# Mutating a minibinder against Cys-tRNA(Pro)/Cys-tRNA(Cys) deacylase

The target deacylase: MVEGNRRRYNAHMSKAKHVSETPATQFLRRNKVEFGEHPYDYVEHGGTEESARQLGVDEHRVVKTLVMEDEHSKPLIVLMHGDRTVSTKNLARQTGAKRIEPCKPEVANRHSGFLVGGTSPFGTKKAMPVYVESSILDLDTIYLNGGRRGYLVSIRPSVLTELLRAKPVQCASVD

The starting 64-residue binder: MSPVERVRVYERVPDGLDYLEVFLLNEFGKMSPEERREVERAVEEFLRRHGRALRRMWRRVRRR

Predicted complex (target, then binder):
């Protein structure tokens, strides 16, 4: 029989106002990562500009999680500042790929196990190589999708290299 | 898939704009003049419907 005290204890301890678990938050908790939770009112096509505005944070600290594919259709993740975009030429050079392009949404969803707009690098369905724009690693706090639309998590950037073994790259397109 | 259809695929997804931005930034200049005109019309129609975040993306693409 499942112990009622354990269920009651867990429910009581988790009754604080917080969002439901996602594969990303489960992954972070399993690995004992401290993270902040930042729900916001999702706006279709609002992007990181909108989430940064609602949270009152610099968009440069909000990190996009993009599922890309190489010339063999092998997936990879690139992590990029919200206010920058990805040079696929530079990314290909630094990953050793001949060509890199963004996945179509259905393909991205299939590889990651998330919906586009809710894609996290944590707890993905498939393990994929993770690349991070190196200037992200110089920040003290970053915000990434927590595994569902309208939900960010905040972490120290070192989590990316220590937990995901993210490899630094320089693939931002200057604007 | 034509460049315009690729644009429509990303537009149909709530946060597909980051993917669309990467695609356009890296491919728009390689399109034929005819393809560019078609893509411009599609993007500008979408801007009218869906607002201001896309304008920043589109300015980056056009500037390149």

The site includes a largely nonpolar patch formed by target L66, V67, P102, P105, A108 and V116. Around it lie target K64 and loops carrying Y42 and H45, T85 to T88, and S173 to D175. The binder lays helix 2 across this surface, while helix 1 meets target P105, the loop between them meets target Y42, and helices 3 and 4 add further contacts.

Nothing here is measured: the structures are predictions, and every binding outcome is inferred from them. Each step mutates the parent, meaning the best design so far.

## Step 1: L25Y

Binder L25, in helix 2, rests against target T85. With tyrosine here, predicted affinity decreases sharply, and the starting design remains the parent. The variant cannot be placed reliably on the target, so there are no contacts to explain the loss.

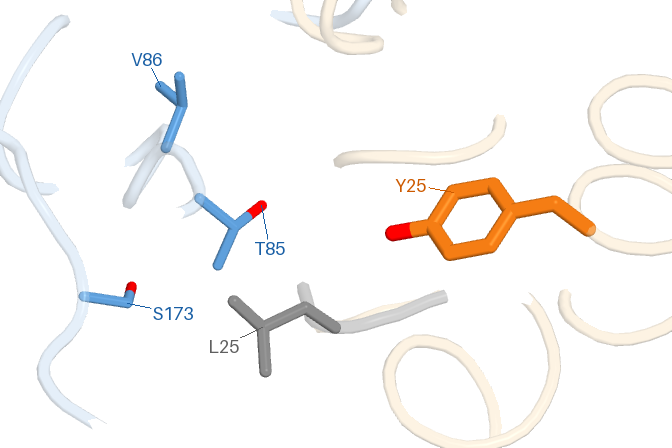
L25Y overlaid on the parent's pose near target T85, V86 and S173, with the old side chain gray, the new one orange and target residues blue. In every panel, a dashed line is a polar contact in that particular model; the description keeps to bonds found in a majority of the models.

## Step 2: D15G

Binder D15, in the loop before helix 2, hydrogen-bonds to target Y42 and touches Y42, V116 and G117. Glycine brings a large increase in predicted affinity, and this variant becomes the parent. G15 bonds to target Y42 through its backbone, although binder P14 loses a hydrogen bond to target H45. Glycine may let the loop settle closely without burying a charged side chain.

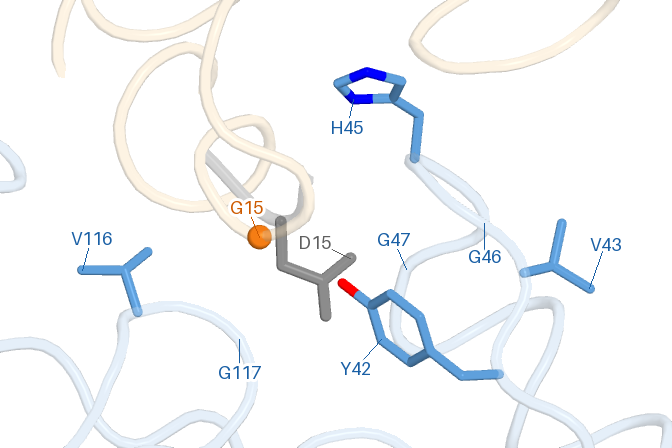
D15G among target Y42, H45, V116 and G117.

## Step 3: L17F

Binder L17, early in helix 2, leans on target H45. Predicted affinity is about the same with phenylalanine, so leucine stays. The ring keeps H45 and reaches target G47, while binder P14 stops touching target Y42. Extra contact in one place need not be a net gain.

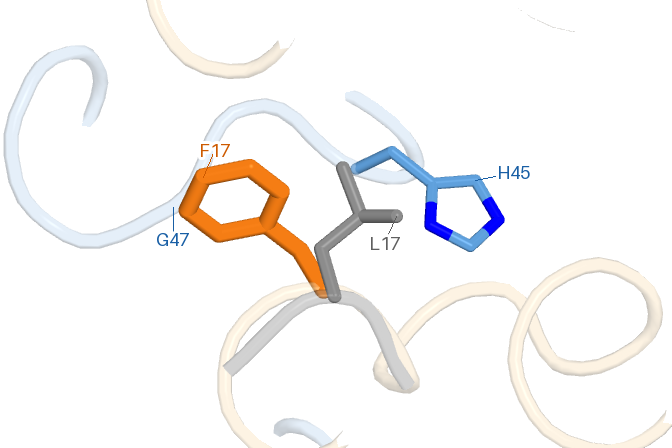
L17F beside target H45 and G47.

## Step 4: R6M/L17S/Y19E

Binder R6, in helix 1, touches target K104, and binder L17 touches target H45. Y19, in helix 2, nestles among target L66, V67, P102, A108 and V116 and hydrogen-bonds to the V67 backbone. Predicted affinity decreases steeply, and the mutations are dropped. No dependable binding pose emerges. Putting a carboxylate into the nonpolar patch is a plausible cause, but the three effects cannot be separated.

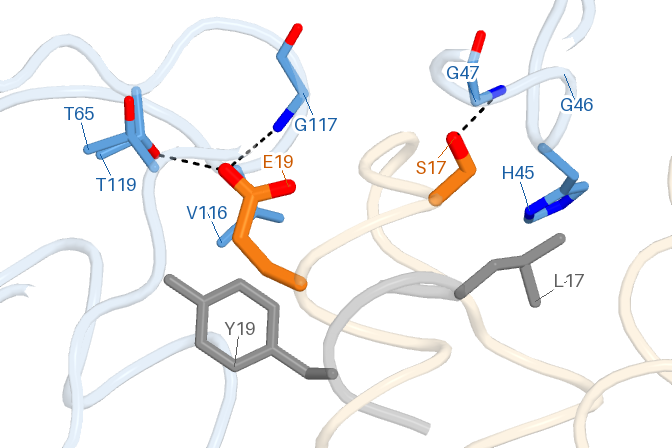
Y19E and L17S with target H45, T65, V116 and G117.

## Step 5: R6L

Binder R6 lies against target K104, another positively charged residue. Leucine leaves predicted affinity essentially unchanged and is not kept. L6 still touches K104, as binder Y10 now does too, suggesting that the arginine's charge matters little.

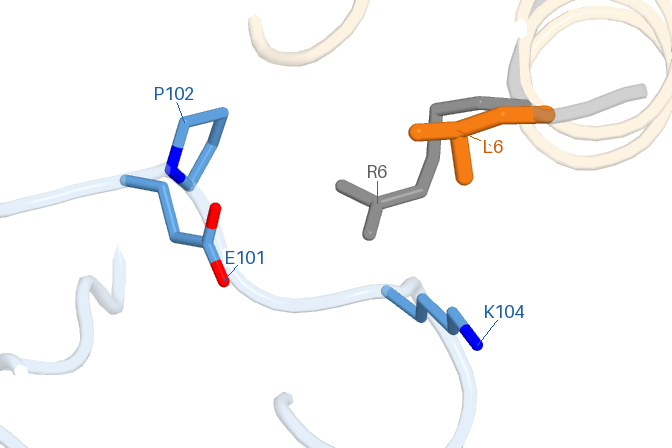
R6L near target E101, P102 and K104.

## Step 6: E21H

Binder E21, in helix 2, forms a salt bridge with target K64 and touches T85. Predicted affinity holds steady with histidine, and the parent stands. H21 keeps the T85 contact but loses the bridge, while binder R56 gains one with target E49. Either these offset each other or the original bridge contributes little.

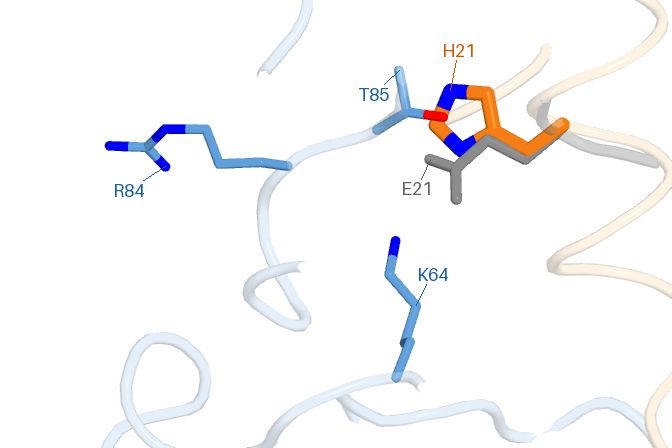
E21H near target K64, R84 and T85.

## Step 7: R64V

The binder's C-terminal R64 hydrogen-bonds to target S173 and pairs with the charge of D175. Valine makes no appreciable difference to predicted affinity and is not adopted. V64 has no lasting contact with the target. Polar contacts at a mobile chain end often yield little, which may apply here.

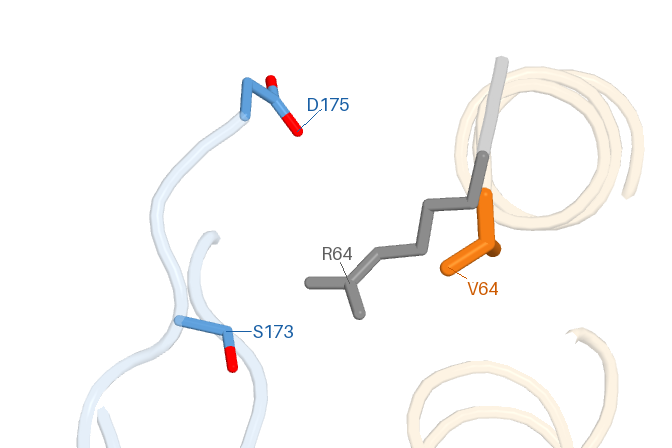
R64V beside target S173 and D175.

## Step 8: R6A/Y19Q/F46L

In the parent, R6 touches target K104, Y19 occupies the nonpolar patch, and F46, in helix 3, rests on target H45. The combination greatly decreases predicted affinity and is discarded. Neither A6 nor L46 maintains a contact. Q19 hydrogen-bonds to the backbone of target V67 and C103 but packs only against P102. Hydrogen bonds may be a poor substitute for the ring, though the other mutations could share the blame.

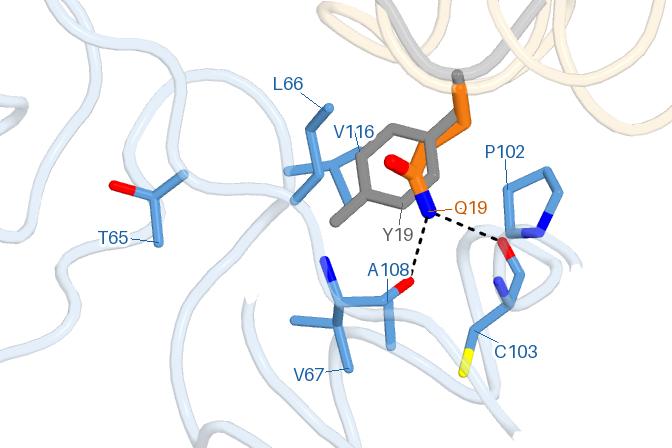
Y19Q among target L66, V67, P102 and C103.

## Step 9: P14N/F46R/R60M

Binder P14 sits against target Y42, E44 and R149, with backbone hydrogen bonds to Y42 and H45. Binder F46 also meets H45, while R60, in helix 4, grazes target T85, S173 and D175. Predicted affinity decreases markedly, so the parent is retained. N14 still touches Y42 and E44, but its backbone bonds to R149 instead, and R46 and M60 make no consistent contact. Losing proline's rigidity may loosen the loop, although no single mutation can be held responsible.

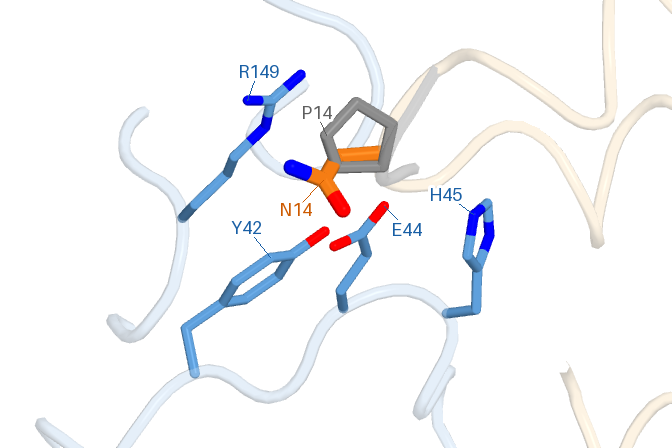
P14N with target Y42, E44, H45 and R149.

## Step 10: R6A/Y19L/F23L

Binder R6 contacts target K104, Y19 fills the nonpolar patch, and F23, a helical turn further on, skims target P102. There is a large decrease in predicted affinity, and the parent stays. A6 loses its contact, and L23 remains marginal. L19 reaches target L66, P102 and V116 but misses A108 and V67, including the backbone hydrogen bond. Hydrophobicity alone may be insufficient at position 19, though the accompanying mutations cloud that inference.

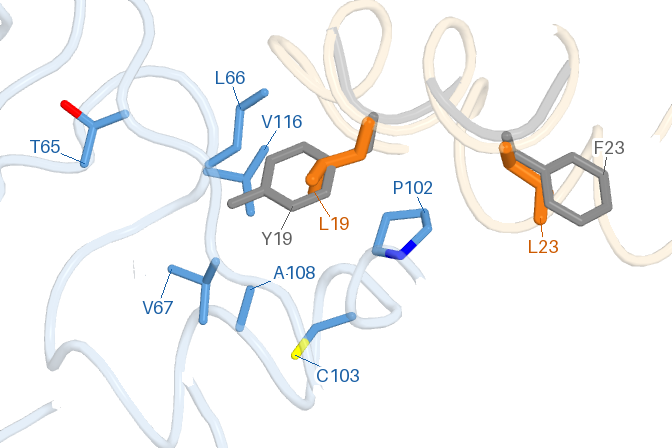
Y19L and F23L near target L66, V67, P102, A108 and V116.

## Step 11: N26T

Binder N26, in helix 2, hydrogen-bonds to the backbone of target V86 and T88 and to the T88 side chain, and also touches S87. Predicted affinity hardly moves with threonine, so asparagine remains. T26 keeps only the bond to the T88 side chain. The lost bonds may do little more than repay the cost of displacing water.

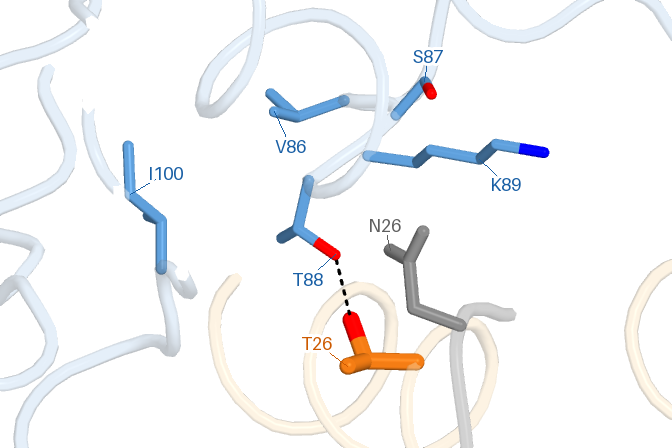
N26T beside target V86, S87 and T88.

## Step 12: Y19V

Binder Y19, which spans the nonpolar patch and bonds to target V67, now changes alone. Predicted affinity decreases sharply, and tyrosine is retained. V19 touches only target P102, and binder Y10 loses its hydrogen bond to that residue's backbone. This isolates the importance of position 19: valine is probably too short to fill the patch, and it has no hydroxyl to offer V67.

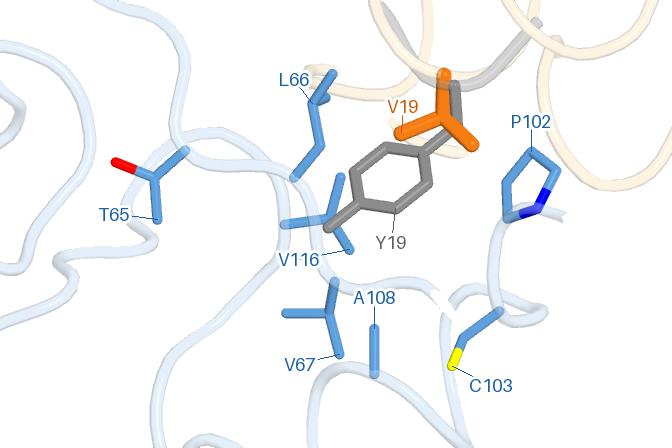
Y19V among target L66, V67, P102, A108 and V116.

## Step 13: R64S

Serine replaces binder R64, the partner of target S173 and D175. Predicted affinity stays level, and the parent is unchanged. S64 holds no persistent contact, and binder E21 slips away from target T85. As with valine, the terminal arginine appears dispensable.

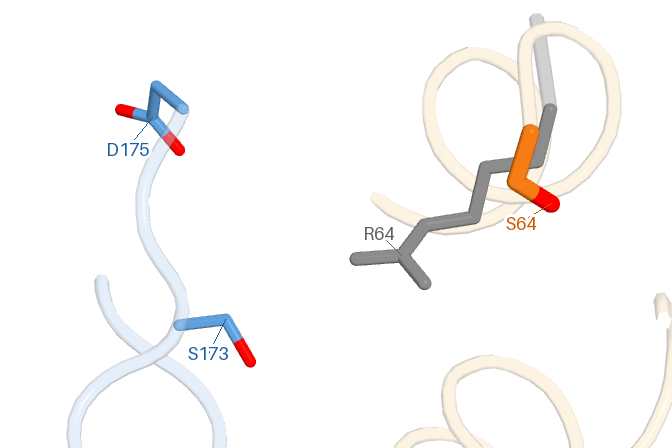
R64S beside target S173 and D175.

## Step 14: E21H/A53V/R64Q

Binder E21 and R64 form salt bridges with target K64 and D175 respectively, while A53, in helix 4, brushes target H45. The variant roughly matches the parent in predicted affinity and is not carried forward. Both bridges disappear, V53 meets target G46, and binder R56 pairs with target E49. This agrees with the single mutations at 21 and 64 and shows no clear benefit from V53.

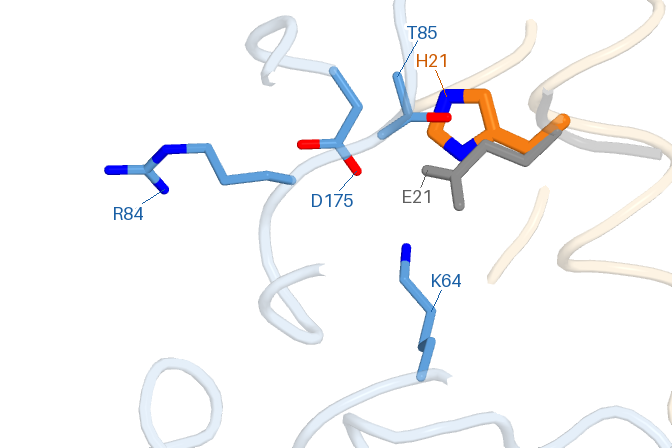
E21H with target K64, R84, T85 and D175.

## Step 15: M1L

The binder's N-terminal M1 lies against target K104. Leucine gives much the same predicted affinity, so methionine stays. L1 makes only glancing contact with K104, which suggests that this end also carries little of the interface.

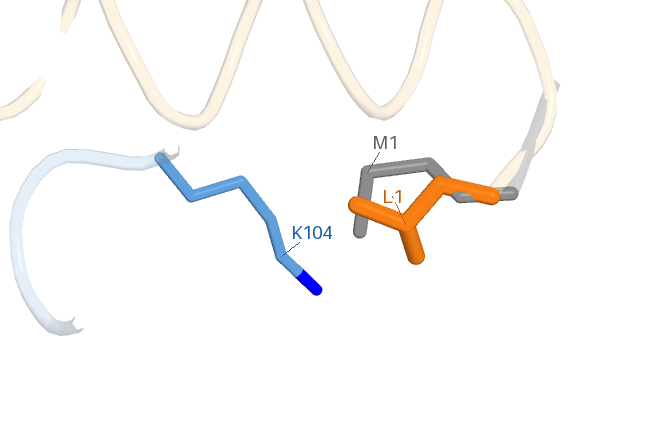
M1L next to target K104.

## Step 16: V9L/G16A/L25Y

Binder V9, in helix 1, touches target P105, loop residue G16 just reaches target V116, and binder L25 rests on target T85. Predicted affinity increases, and all three mutations enter the parent. L9 covers target K104 and P105, while A16 lightly contacts P105 and V116. Y25 stretches across target T85, V86, S87 and S173 and hydrogen-bonds to the V174 backbone. Binder M1, V13 and P14 each give up some packing.

The broader reach of L9 and Y25 may help, and alanine may steady the start of helix 2. Yet L25Y alone fares badly in step 1, before D15G is present. Its effect apparently depends on the surrounding sequence, and the gain belongs to the combination.

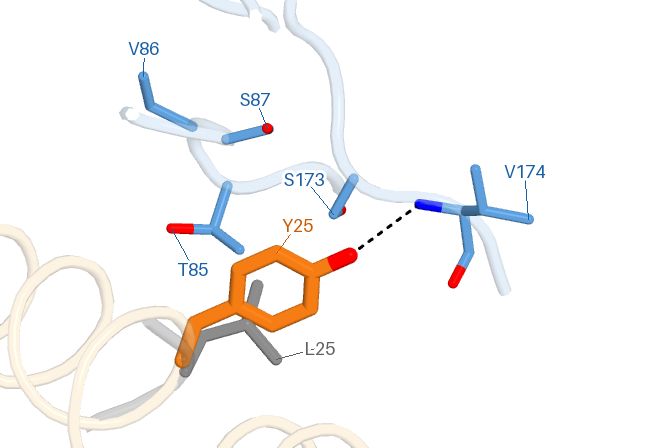
L25Y with target T85, V86, S87, S173 and V174.

## Step 17: E21R

Arginine reverses the charge of binder E21, which pairs with target K64 and touches T85. Predicted affinity is about the same, and glutamate is kept. R21 scarcely reaches T85, and binder D18 takes up a salt bridge with K64, perhaps compensating. Binder Y25 loses its contact with target V86 and its bond to V174, and binder R56 loses its bridge to target E59, so none of these looks essential.

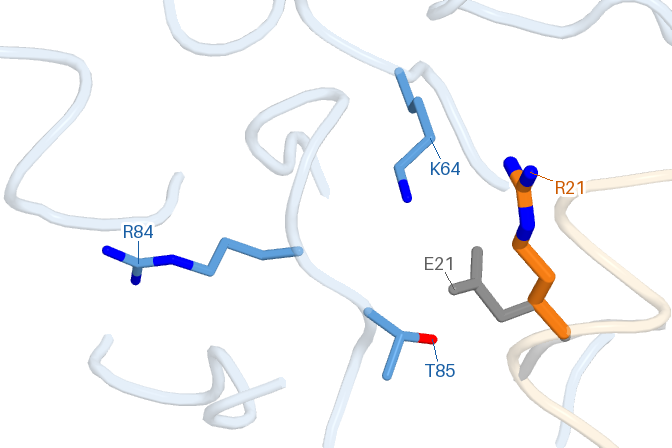
E21R near target K64, R84 and T85.

## The resulting design

The best design is V9L/D15G/G16A/L25Y, with a confidently modelled interface and a large increase in predicted affinity over the start.

Its sequence: MSPVERVRLYERVPGALDYLEVFLYNEFGKMSPEERREVERAVEEFLRRHGRALRRMWRRVRRR

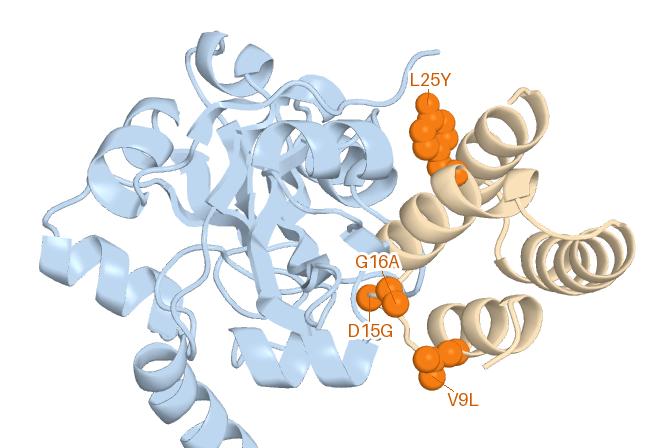
The whole final complex, with the target pale blue, the binder pale orange and side chains that differ from the start as orange spheres.

## What this target wants from a binder

The predictions favor tyrosine at binder position 19, where its ring can cover target L66, V67, P102, A108 and V116 while its hydroxyl reaches the V67 backbone. They also favor glycine at 15, whose backbone bonds to target Y42 and G117 in the final complex. With those in place, L9, A16 and Y25 are favored as a set, putting a larger aliphatic side chain by target K104 and P105 and an aromatic one across T85 to S87.

The changes to avoid are smaller or charged side chains at 19, aspartate at 15, and Y25 introduced alone into the starting sequence. Binder P14 and F46 are prudent to keep, although the evidence comes only from combined mutations. Binder positions 1, 6, 17, 21, 26 and 64 tolerate the single substitutions tried, with no predicted gain. Overall, the predictions appear to reward a filled nonpolar patch and a close-fitting loop more than the salt bridges around them.